Interviewer: The target is the endoribonuclease HigB: MIQTFKSKALQNLFRENFNKGVPANLEKKIRIRLEVIDSALIVDDIRLPGYDLHELKGDRKGTWSIKVSGTWRITFKFEDGDAYDVNLEDYH

The starting design is an antibody Fv: VH: EVQLVQSGAEVKKPGASVKVSCKASGYTFTDYQYHWVRQAPGQGLEWIGYIYPPDGVATYRRKFQGRVTMTADTSTSTVYMELSSLRSEDTAVYYCARNDDDNMGFAYWGQGTLVTVSS VL: DVQVTQSPSSLSASVGDRVTITCRSSQSLLALYAELSLSWYLHKPGKAPQLLIYEASNRASGVPDRFSGSGSGTDFTLTISSLQPEDFATYYCQQIYGKSVTFGQGTKVEIK

In silico complex, binder last:
């Protein structure tokens, strides 16, 4: 389950069903990805077609990344079936 | 130019294995997922599985679990699909396909590889 | 796995006809966003499949504007507004859901 967000925009979208600060053209893709992260029991449950799941390297080791579209990513930490620090990043 | 070039046709006996290659060119190999799809004579399209080369982890349709292995070689920009314990119903054209840049549609396909399984 | 059912299985039509093909996916929590992973393909014998529509309604690069897609939730439609000679082929919808990709059984469009 998602426990914490780093992105207030993602928190509003997922907890309150209210979009403020998420690009409108990405909203549907982001909603479904948050549902997948929330329902995951192990990080492998998030390895889906088109998600490009991988663990970040270096200073960000322990953080996972999935693709939304283009350069946009959702990042999170994952431990014992729970996701933390869920964030929306643009790798531009 | 984006290209996926597959290995040539194969004729196999029941119980053998076949390994089909799909060589990518014209783009960054590791940015994409590679799917395998087959079509048996008179049948529709059937998805087999996919691999994301940077991860090296493949996902297989349950029907093929235990008989299929997908691998990637980043040094040669090539993905492989190996199907074991072949049966006559495995006779098909096998395609590799790559997703589009910003969506999950399979925009690029290899030319297909005919695999014939006959006694 | 998502069940994906096309209708009809085949049809006969003439050049210039309007053709409609439907695709229905099974319902689940993720089916609310099924349009994000719903694609349509054209397939002719001896050739690789060709992507026509992605994300339910977007034409792929180089696809003529006589092809259009619509729908959301569980029901999707491919429309060919004026059938051309090169459009006689088998059409497949494709749904990605969970870890699996599923093609519909196909719709063969034949010349009348």
């Amino acid at each position: 389950m998602i426990q914490t967000f780093k992105s207030k925009a993602l928190q509003n979208l997922f907890r309150e069903n209210f979009n403020k600060g998420v690009p409108a053209n990405l909203e549907k893709k982001i909603r479904i990805r948050l549902e997948v992260i929330d329902s995951a029991l192990i990080v492998d449950d998030i390895r889906l077609p088109g998600y490009d799941l991988h663990e970040l390297k270096g200073d960000r080791k322990g953080t996972w990344s999935i693709k939304v579209s283009g350069t946009w990513r959702i990042t999170f930490k994952f431990e014992d079936g729970d996701a933390y620090d869920v964030n929306l990043e643009d790798y531009h | 130019e984006v290209q996926l070039v597959q290995s040539g046709a194969e004729v196999k006996k029941p119980g053998a294995s076949v390994k089909v290659s799909c060589k990518a060119s014209g783009y960054t190999f590791t940015d994409y997922q590679y799917h395998w799809v087959r079509q048996a004579p008179g049948q529709g399209l059937e998805w087999i599985g996919y691999i994301y080369p940077p991860d090296g982890v493949a996902t297989y349709r349950r029907k093929f679990q235990g008989r299929v292995t997908m691998t990637a070689d980043t040094s040669t920009s090539t993905v492989y699909m190996e199907l074991s314990s072949l049966r006559s119903e495995d006779t098909a054209v096998y395609y590799c396909a790559r997703n589009d840049d910003d969506n999950m549609g399979f925009a690029y396909w290899g030319q297909g590889t005919l695999v014939t399984v006959s006694s | 796995d998502v069940q994906v059912t096309q209708s009809p299985s085949s049809l006969s039509a003439s050049v210039g006809d309007r053709v409609t093909i439907t695709c229905r996916s099974s319902q689940s929590l993720l089916a609310l966003y099924a349009e994000l992973s719903l694609s349509w393909y054209l397939h002719k014998p001896g050739k690789a499949p060709q992507l026509l529509i992605y994300e339910a309604s977007n034409r792929a690069s180089g696809v003529p504007d006589r092809f259009s897609g619509s729908g959301s939730g569980t029901d999707f439609t491919l429309t060919i507004s004026s059938l051309q000679p090169e459009d006689f082929a088998t059409y497949y919808c494709q749904q990605i859901y969970g870890k699996s990709v599923t093609f519909g059984q196909g719709t063969k469009v034949e010349i009348k």

How does it sit on the target?

Designer: Every structure and binding effect here is inferred by computation, not observed. H: and L: mark the binder's heavy and light chains, numbered sequentially, and target residues have no prefix.

The antibody centres on the target loop from Arg47 to His54. H:Gln33, H:Tyr50 and L:Ile96 surround Pro49, H:Met104 covers Gly50, and H:Tyr52 rests against Asp52. Salt bridges join H:Asp55 to Arg47, L:Lys99 to Asp44 and L:Glu55 to Lys29. H:Asp101 and H:Asp102 add hydrogen bonds, while L:Tyr33 and L:Leu36 lean on the helix bearing Ile32.

Interviewer: Is the H:Val57Gln/H:Asp101Trp version a better binder than the start?

Designer: No, it is predicted to be a far poorer binder. H:Val57 lies against Arg47, and the backbone of H:Asp101 hydrogen-bonds to Lys67. The variant has no reliable placement, so its contacts are unknown. Glutamine may pack less well, or the bulky tryptophan may displace its loop.

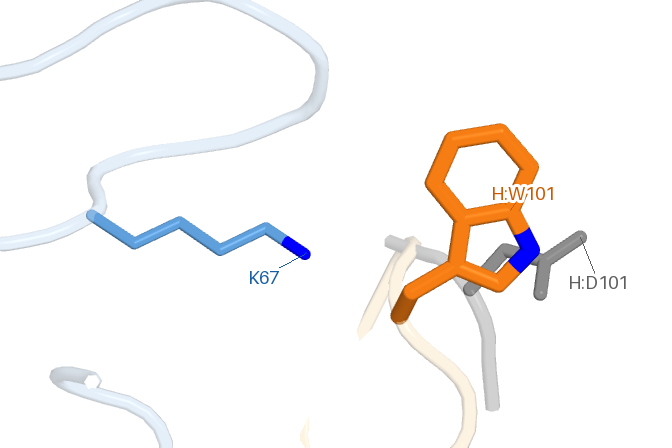
H:Asp101Trp near Lys67, with the variant laid onto the earlier pose, the old side chain gray, the new one orange and the target blue. The close-ups each come from a single predicted structure, whose polar contacts are dashed; the description keeps to bonds found in a majority of the models.

Interviewer: Characterise the effect of H:Tyr50Arg on binding.

Designer: Unfavourable: predicted binding suffers greatly. The tyrosine rests on Pro49, and aromatic rings make good partners for proline. With arginine, no dependable pose emerges, perhaps because a flexible positive side chain replaces that ring near the positive Arg47.

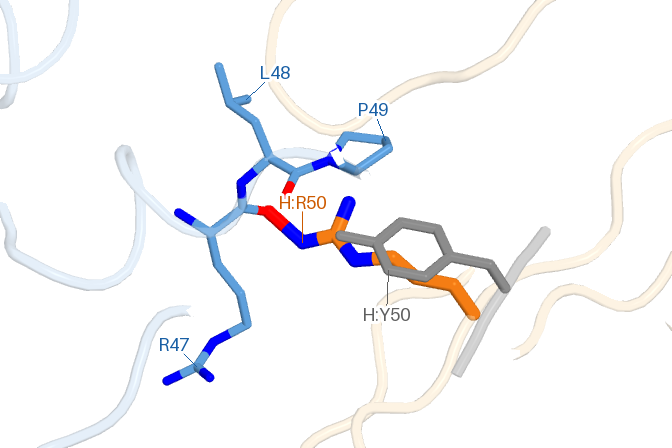
H:Tyr50Arg beside Arg47, Leu48 and Pro49.

Interviewer: Does H:Tyr50Arg/H:Val57Ala strengthen binding?

Designer: No, modelled binding gets much weaker, and the pose is again uncertain. Besides removing the ring from Pro49, this trims the valine beside Arg47. Whatever room alanine frees does not rescue the arginine.

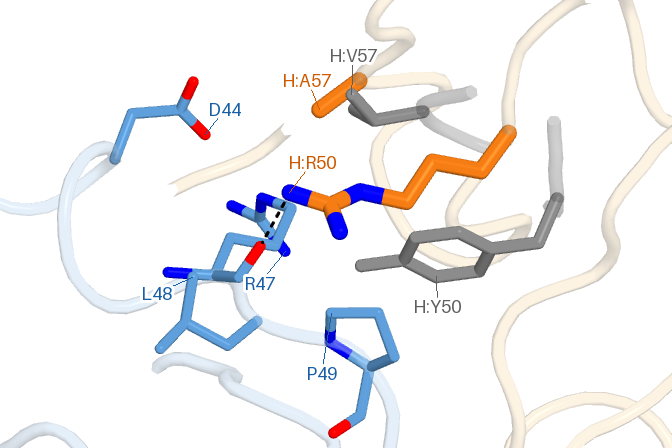
H:Tyr50Arg/H:Val57Ala with Asp44, Arg47, Leu48 and Pro49.

Interviewer: With L:Gly98Leu/L:Lys99Gly, does the binder hold on any differently?

Designer: Yes, it is expected to lose much of its hold. L:Gly98 only grazes Leu48 and Pro49, but L:Lys99 engages both the charge and the backbone of Asp44. The variant cannot be placed reliably, and losing that lysine is a plausible cause.

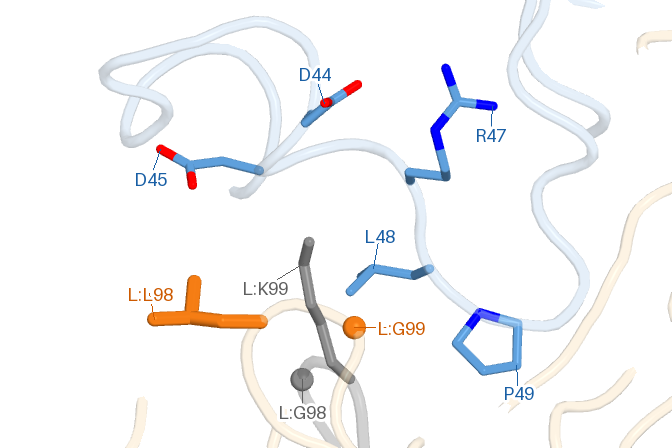
L:Gly98Leu/L:Lys99Gly with Asp44, Asp45 and Arg47 to Pro49.

Interviewer: How does binding shift, if at all, with L:Gly98Leu/L:Lys99Ile?

Designer: It shifts sharply downward in the prediction, with no trustworthy pose. Isoleucine offers bulk but no charge for Asp44. Both this design and the previous one contain L:Leu98, however, so the leucine could share the blame.

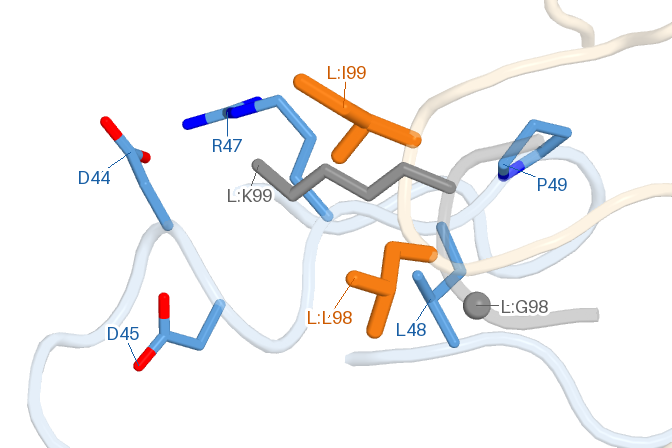
L:Gly98Leu/L:Lys99Ile with Asp44, Asp45 and Arg47 to Pro49.

Interviewer: Is the L:Glu35Gln version a better binder than the start?

Designer: No, they are predicted to be on par. Either side chain only brushes Lys28, which suggests the charge contributes little. H:Tyr50 gains a hydrogen bond to the Leu48 backbone, but the start remains the best design so far.

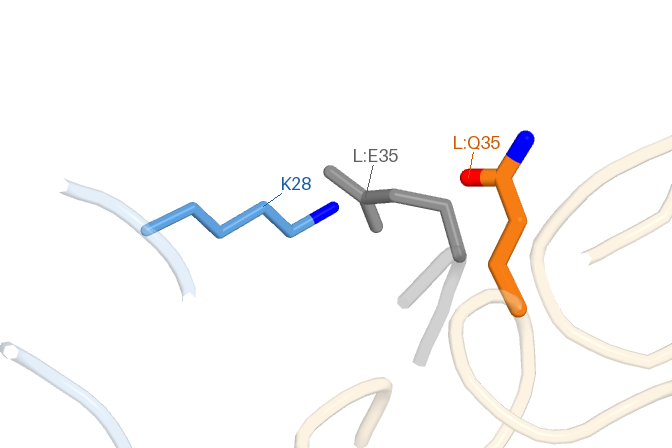
L:Glu35Gln beside Lys28.

Interviewer: Characterise the effect of H:Pro54Leu/L:Gly98Tyr.

Designer: Favourable: computed binding improves, and both changes carry forward. H:Pro54 has no lasting contact, whereas leucine reaches the target's His54. L:Tyr98 lies against Leu48, which glycine hardly touches. Each plausibly buries more surface, though this comparison cannot divide the credit.

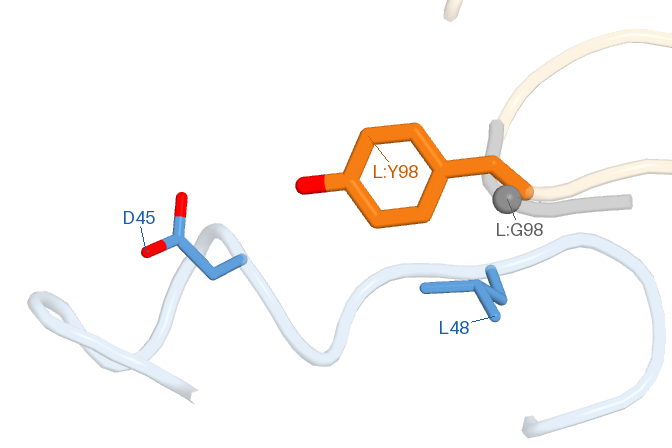
L:Gly98Tyr with Asp45 and Leu48.

Interviewer: Does L:Tyr33Phe/L:Tyr98Gly strengthen that new design's binding?

Designer: No, predicted binding stays about the same, so neither change is kept. Glycine gives up the packing on Leu48, and L:Leu32 leaves Ile32, but L:Phe33 touches both target residues. The phenylalanine may compensate, or L:Tyr98 may have contributed little to the earlier gain.

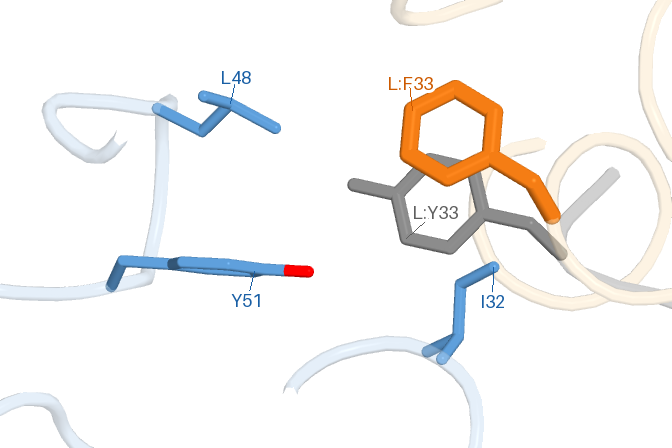
L:Tyr33Phe with Ile32, Leu48 and Tyr51.

Interviewer: If we swap in H:Asp55Asn/L:Lys99Gly, does the hold differ?

Designer: Yes, the modelled hold is far weaker, and no pose is convincing. These changes remove the charged partners of Arg47 and Asp44 together. That fits a need for those salt bridges, without showing which matters more.

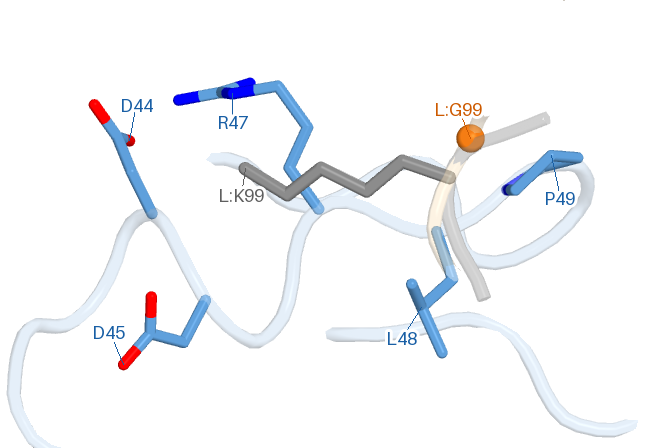
L:Lys99Gly with Asp44, Asp45 and Arg47 to Pro49.

Interviewer: Does binding shift with H:Tyr32Asp/H:Asp55Thr?

Designer: It is predicted to shift far downward. H:Tyr32 skims Lys67 and H:Asp55 pairs with Arg47, while neither replacement keeps a stable contact. The lost salt bridge seems the likelier cause, though the tyrosine could also support its own loop.

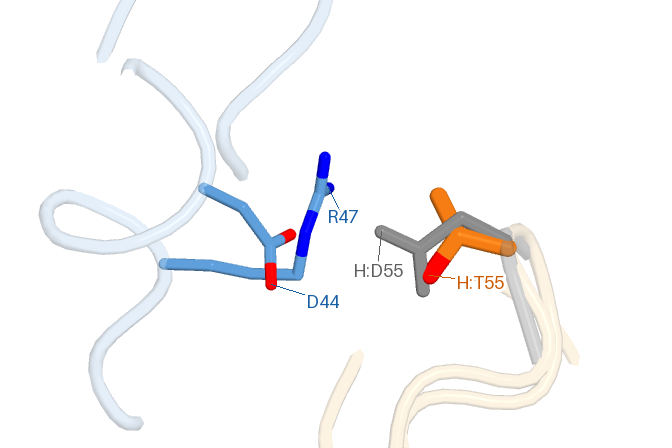
H:Asp55Thr with Asp44 and Arg47, the old binder laid onto the new pose.

Interviewer: Is the H:Gln33Glu version a better binder than the best design so far?

Designer: Yes, it is the better binder by prediction, and the change stays. Glutamine touches Pro49 and hydrogen-bonds to Asp52 and the Gly50 backbone. Glutamate packs against all of these and bonds to the backbones of Gly50 and Asp52. Its charge sits near the negative Asp52, ordinarily a penalty, but carboxylates accept backbone hydrogen bonds well, and the closer fit apparently outweighs the repulsion.

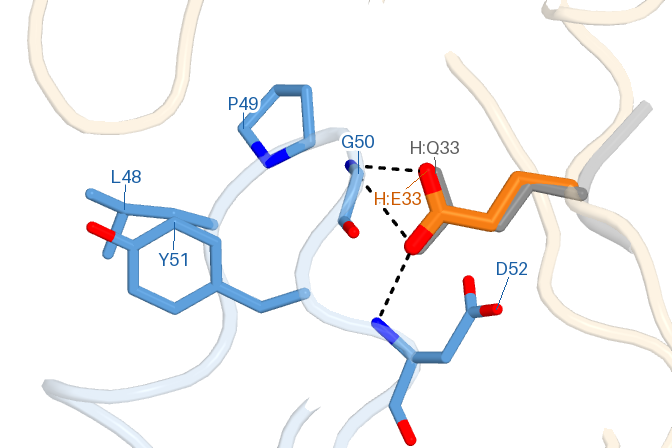
H:Gln33Glu along the target loop from Leu48 to Asp52.

Interviewer: Characterise the effect of H:Met104Leu.

Designer: Neutral: computed binding is essentially unaltered, and methionine stays. It covers Pro49 and Gly50, which the shorter, branched leucine scarcely reaches. L:Leu36 also loses Lys29, while H:Asp102 gains a hydrogen bond to Ser69 that may offset the losses.

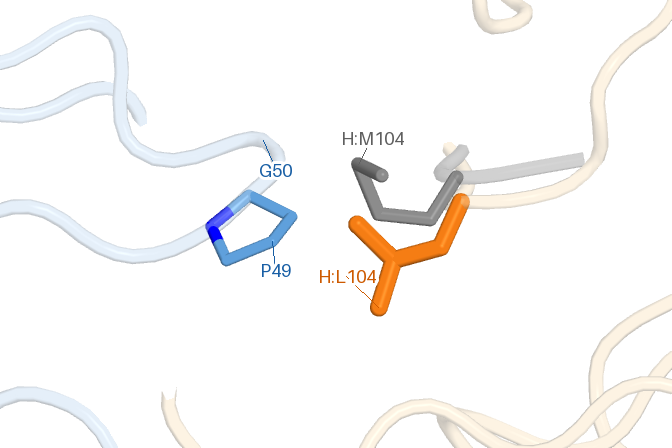
H:Met104Leu beside Pro49 and Gly50.

Interviewer: Does H:Tyr52His/L:Tyr98Trp strengthen binding?

Designer: No, it is expected to weaken. H:Tyr52 spans Asp52, Leu53 and His54, whereas the smaller histidine keeps only Asp52, adding a hydrogen bond there. Tryptophan settles on Leu48, which L:Tyr98 only grazes in the current best pose, and H:Asp102 bonds to Ser69. Those gains suggest the cost lies in losing the broad cover of H:Tyr52, but neither change is isolated.

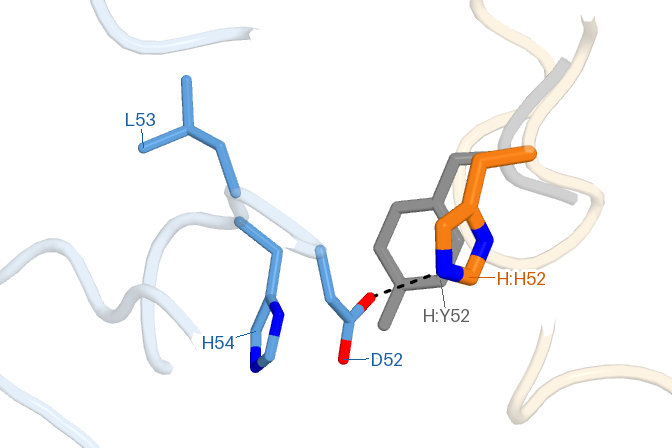
H:Tyr52His with Asp52, Leu53 and His54.

Interviewer: With L:Leu36Lys, does the binder hold on any differently?

Designer: Yes, it loses hold in the prediction. Leucine lies along Lys28 and Lys29, whereas the new lysine finds no steady partner, possibly repelled by their charges. Its neighbours rearrange too: L:Tyr33 moves from Ile32 to Val36, L:Glu35 meets Ile32, and L:Leu32 meets the target's Glu35.

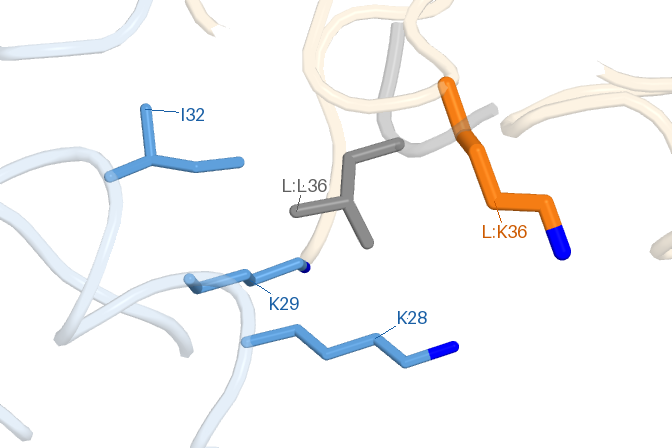
L:Leu36Lys with Lys28, Lys29 and Ile32.

Interviewer: How does binding shift, if at all, with H:Glu33Asp/H:Asp101Asn?

Designer: Modelled binding shifts downward. The shorter H:Asp33 keeps the Gly50 hydrogen bond and the unfavourable proximity to Asp52, but loses glutamate's packing and its bond to the Asp52 backbone. H:Asn101 preserves the backbone bond to Lys67, and H:Asp102 gains one to Ser69, so lost reach at H:33 is the likelier explanation.

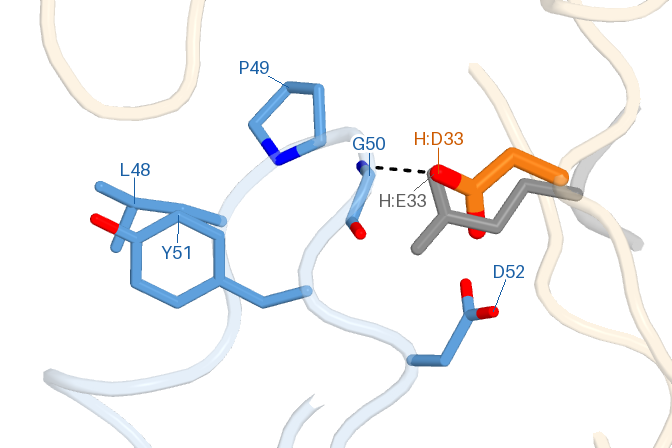
H:Glu33Asp along the target loop from Leu48 to Asp52.

Interviewer: Is the H:Asn99Met/L:Tyr33Lys version a better binder than the best design so far?

Designer: Yes, it is predicted to bind better, and both changes are kept. H:Asn99 has no persistent contact, while methionine lays a flexible, nonpolar side chain over Pro49 and Gly50. L:Tyr33, by now resting on Lys28, Arg31 and Ile32, gives way to a lysine with no steady contact. Elsewhere, L:Val101 meets Pro49, and the backbones of H:Asp101 and Gly70 form a hydrogen bond. Tighter central packing may outweigh the lost helix contacts, though either change could drive the gain.

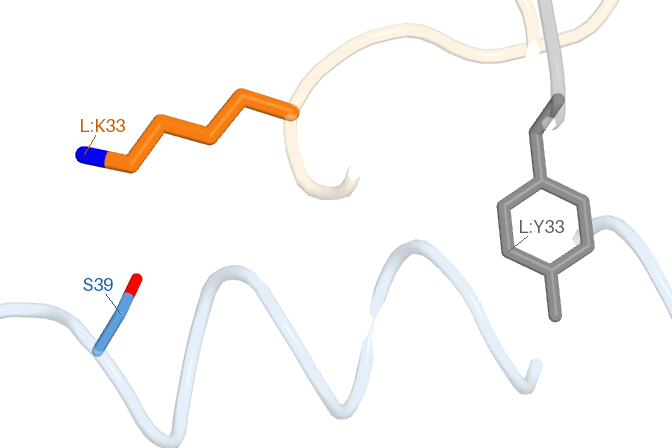
L:Tyr33Lys with Ser39, the old binder laid onto the new pose.

Interviewer: Characterise the effect of H:Met99Asp/L:Tyr98Gly.

Designer: Unfavourable: predicted binding suffers badly, and the pose becomes uncertain. The changes remove methionine from Pro49 and Gly50 and tyrosine from Leu48. Since glycine at L:98 is tolerated in earlier designs, the stronger suspect is aspartate, whose charge would be costly to bury against proline.

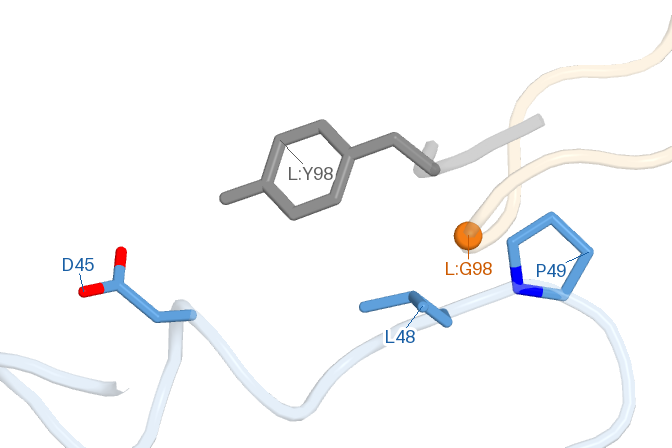
L:Tyr98Gly with Asp45, Leu48 and Pro49, the variant laid onto the earlier pose.

Interviewer: Which design is best overall?

Designer: The one carrying H:Gln33Glu/H:Pro54Leu/H:Asn99Met/L:Tyr33Lys/L:Gly98Tyr. It is predicted to bind far better than the start, with a confidently modelled interface.

Its sequence is: VH: EVQLVQSGAEVKKPGASVKVSCKASGYTFTDYEYHWVRQAPGQGLEWIGYIYPLDGVATYRRKFQGRVTMTADTSTSTVYMELSSLRSEDTAVYYCARMDDDNMGFAYWGQGTLVTVSS VL: DVQVTQSPSSLSASVGDRVTITCRSSQSLLALKAELSLSWYLHKPGKAPQLLIYEASNRASGVPDRFSGSGSGTDFTLTISSLQPEDFATYYCQQIYYKSVTFGQGTKVEIK

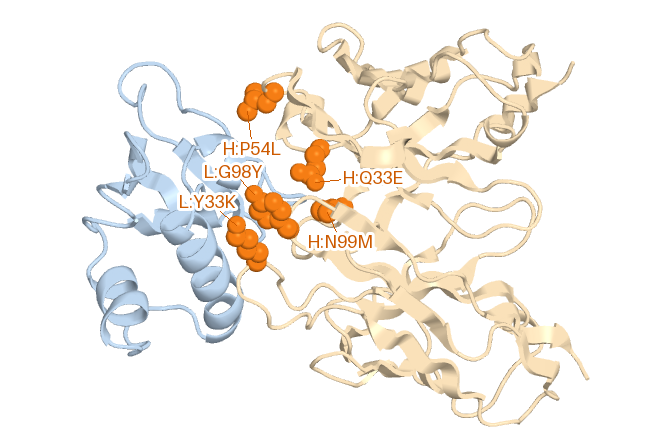
The whole final complex, with the target pale blue, the binder pale orange and side chains that differ from the start as orange spheres.

Interviewer: What does this target want from a binder?

Designer: The predictions favour close cover of Pro49 and Gly50, with an aromatic ring at H:50, nonpolar side chains at H:99 and H:104, and a glutamate at H:33 long enough to reach the loop's backbone. Alongside these, they favour tyrosine at H:52 and leucine at H:54, covering Asp52 and His54. Tyrosine at L:98 suits Leu48 but appears less essential.

Around that centre they favour complementary charges: H:Asp55 for Arg47 and L:Lys99 for Asp44. The final design also retains L:Glu55 against Lys29 and the hydrogen bonds of H:Asp101 and H:Asp102 around Lys67 to Gly70, though their separate worth is untested.

The predictions disfavour designs that remove the partners of Arg47 or Asp44, shorten H:33 or H:52, or put arginine at H:50, lysine at L:36 or aspartate at H:99. They also disfavour H:Gln57 together with H:Trp101. Many of these preferences come from paired changes, so they are firmer for the combinations than for any one residue.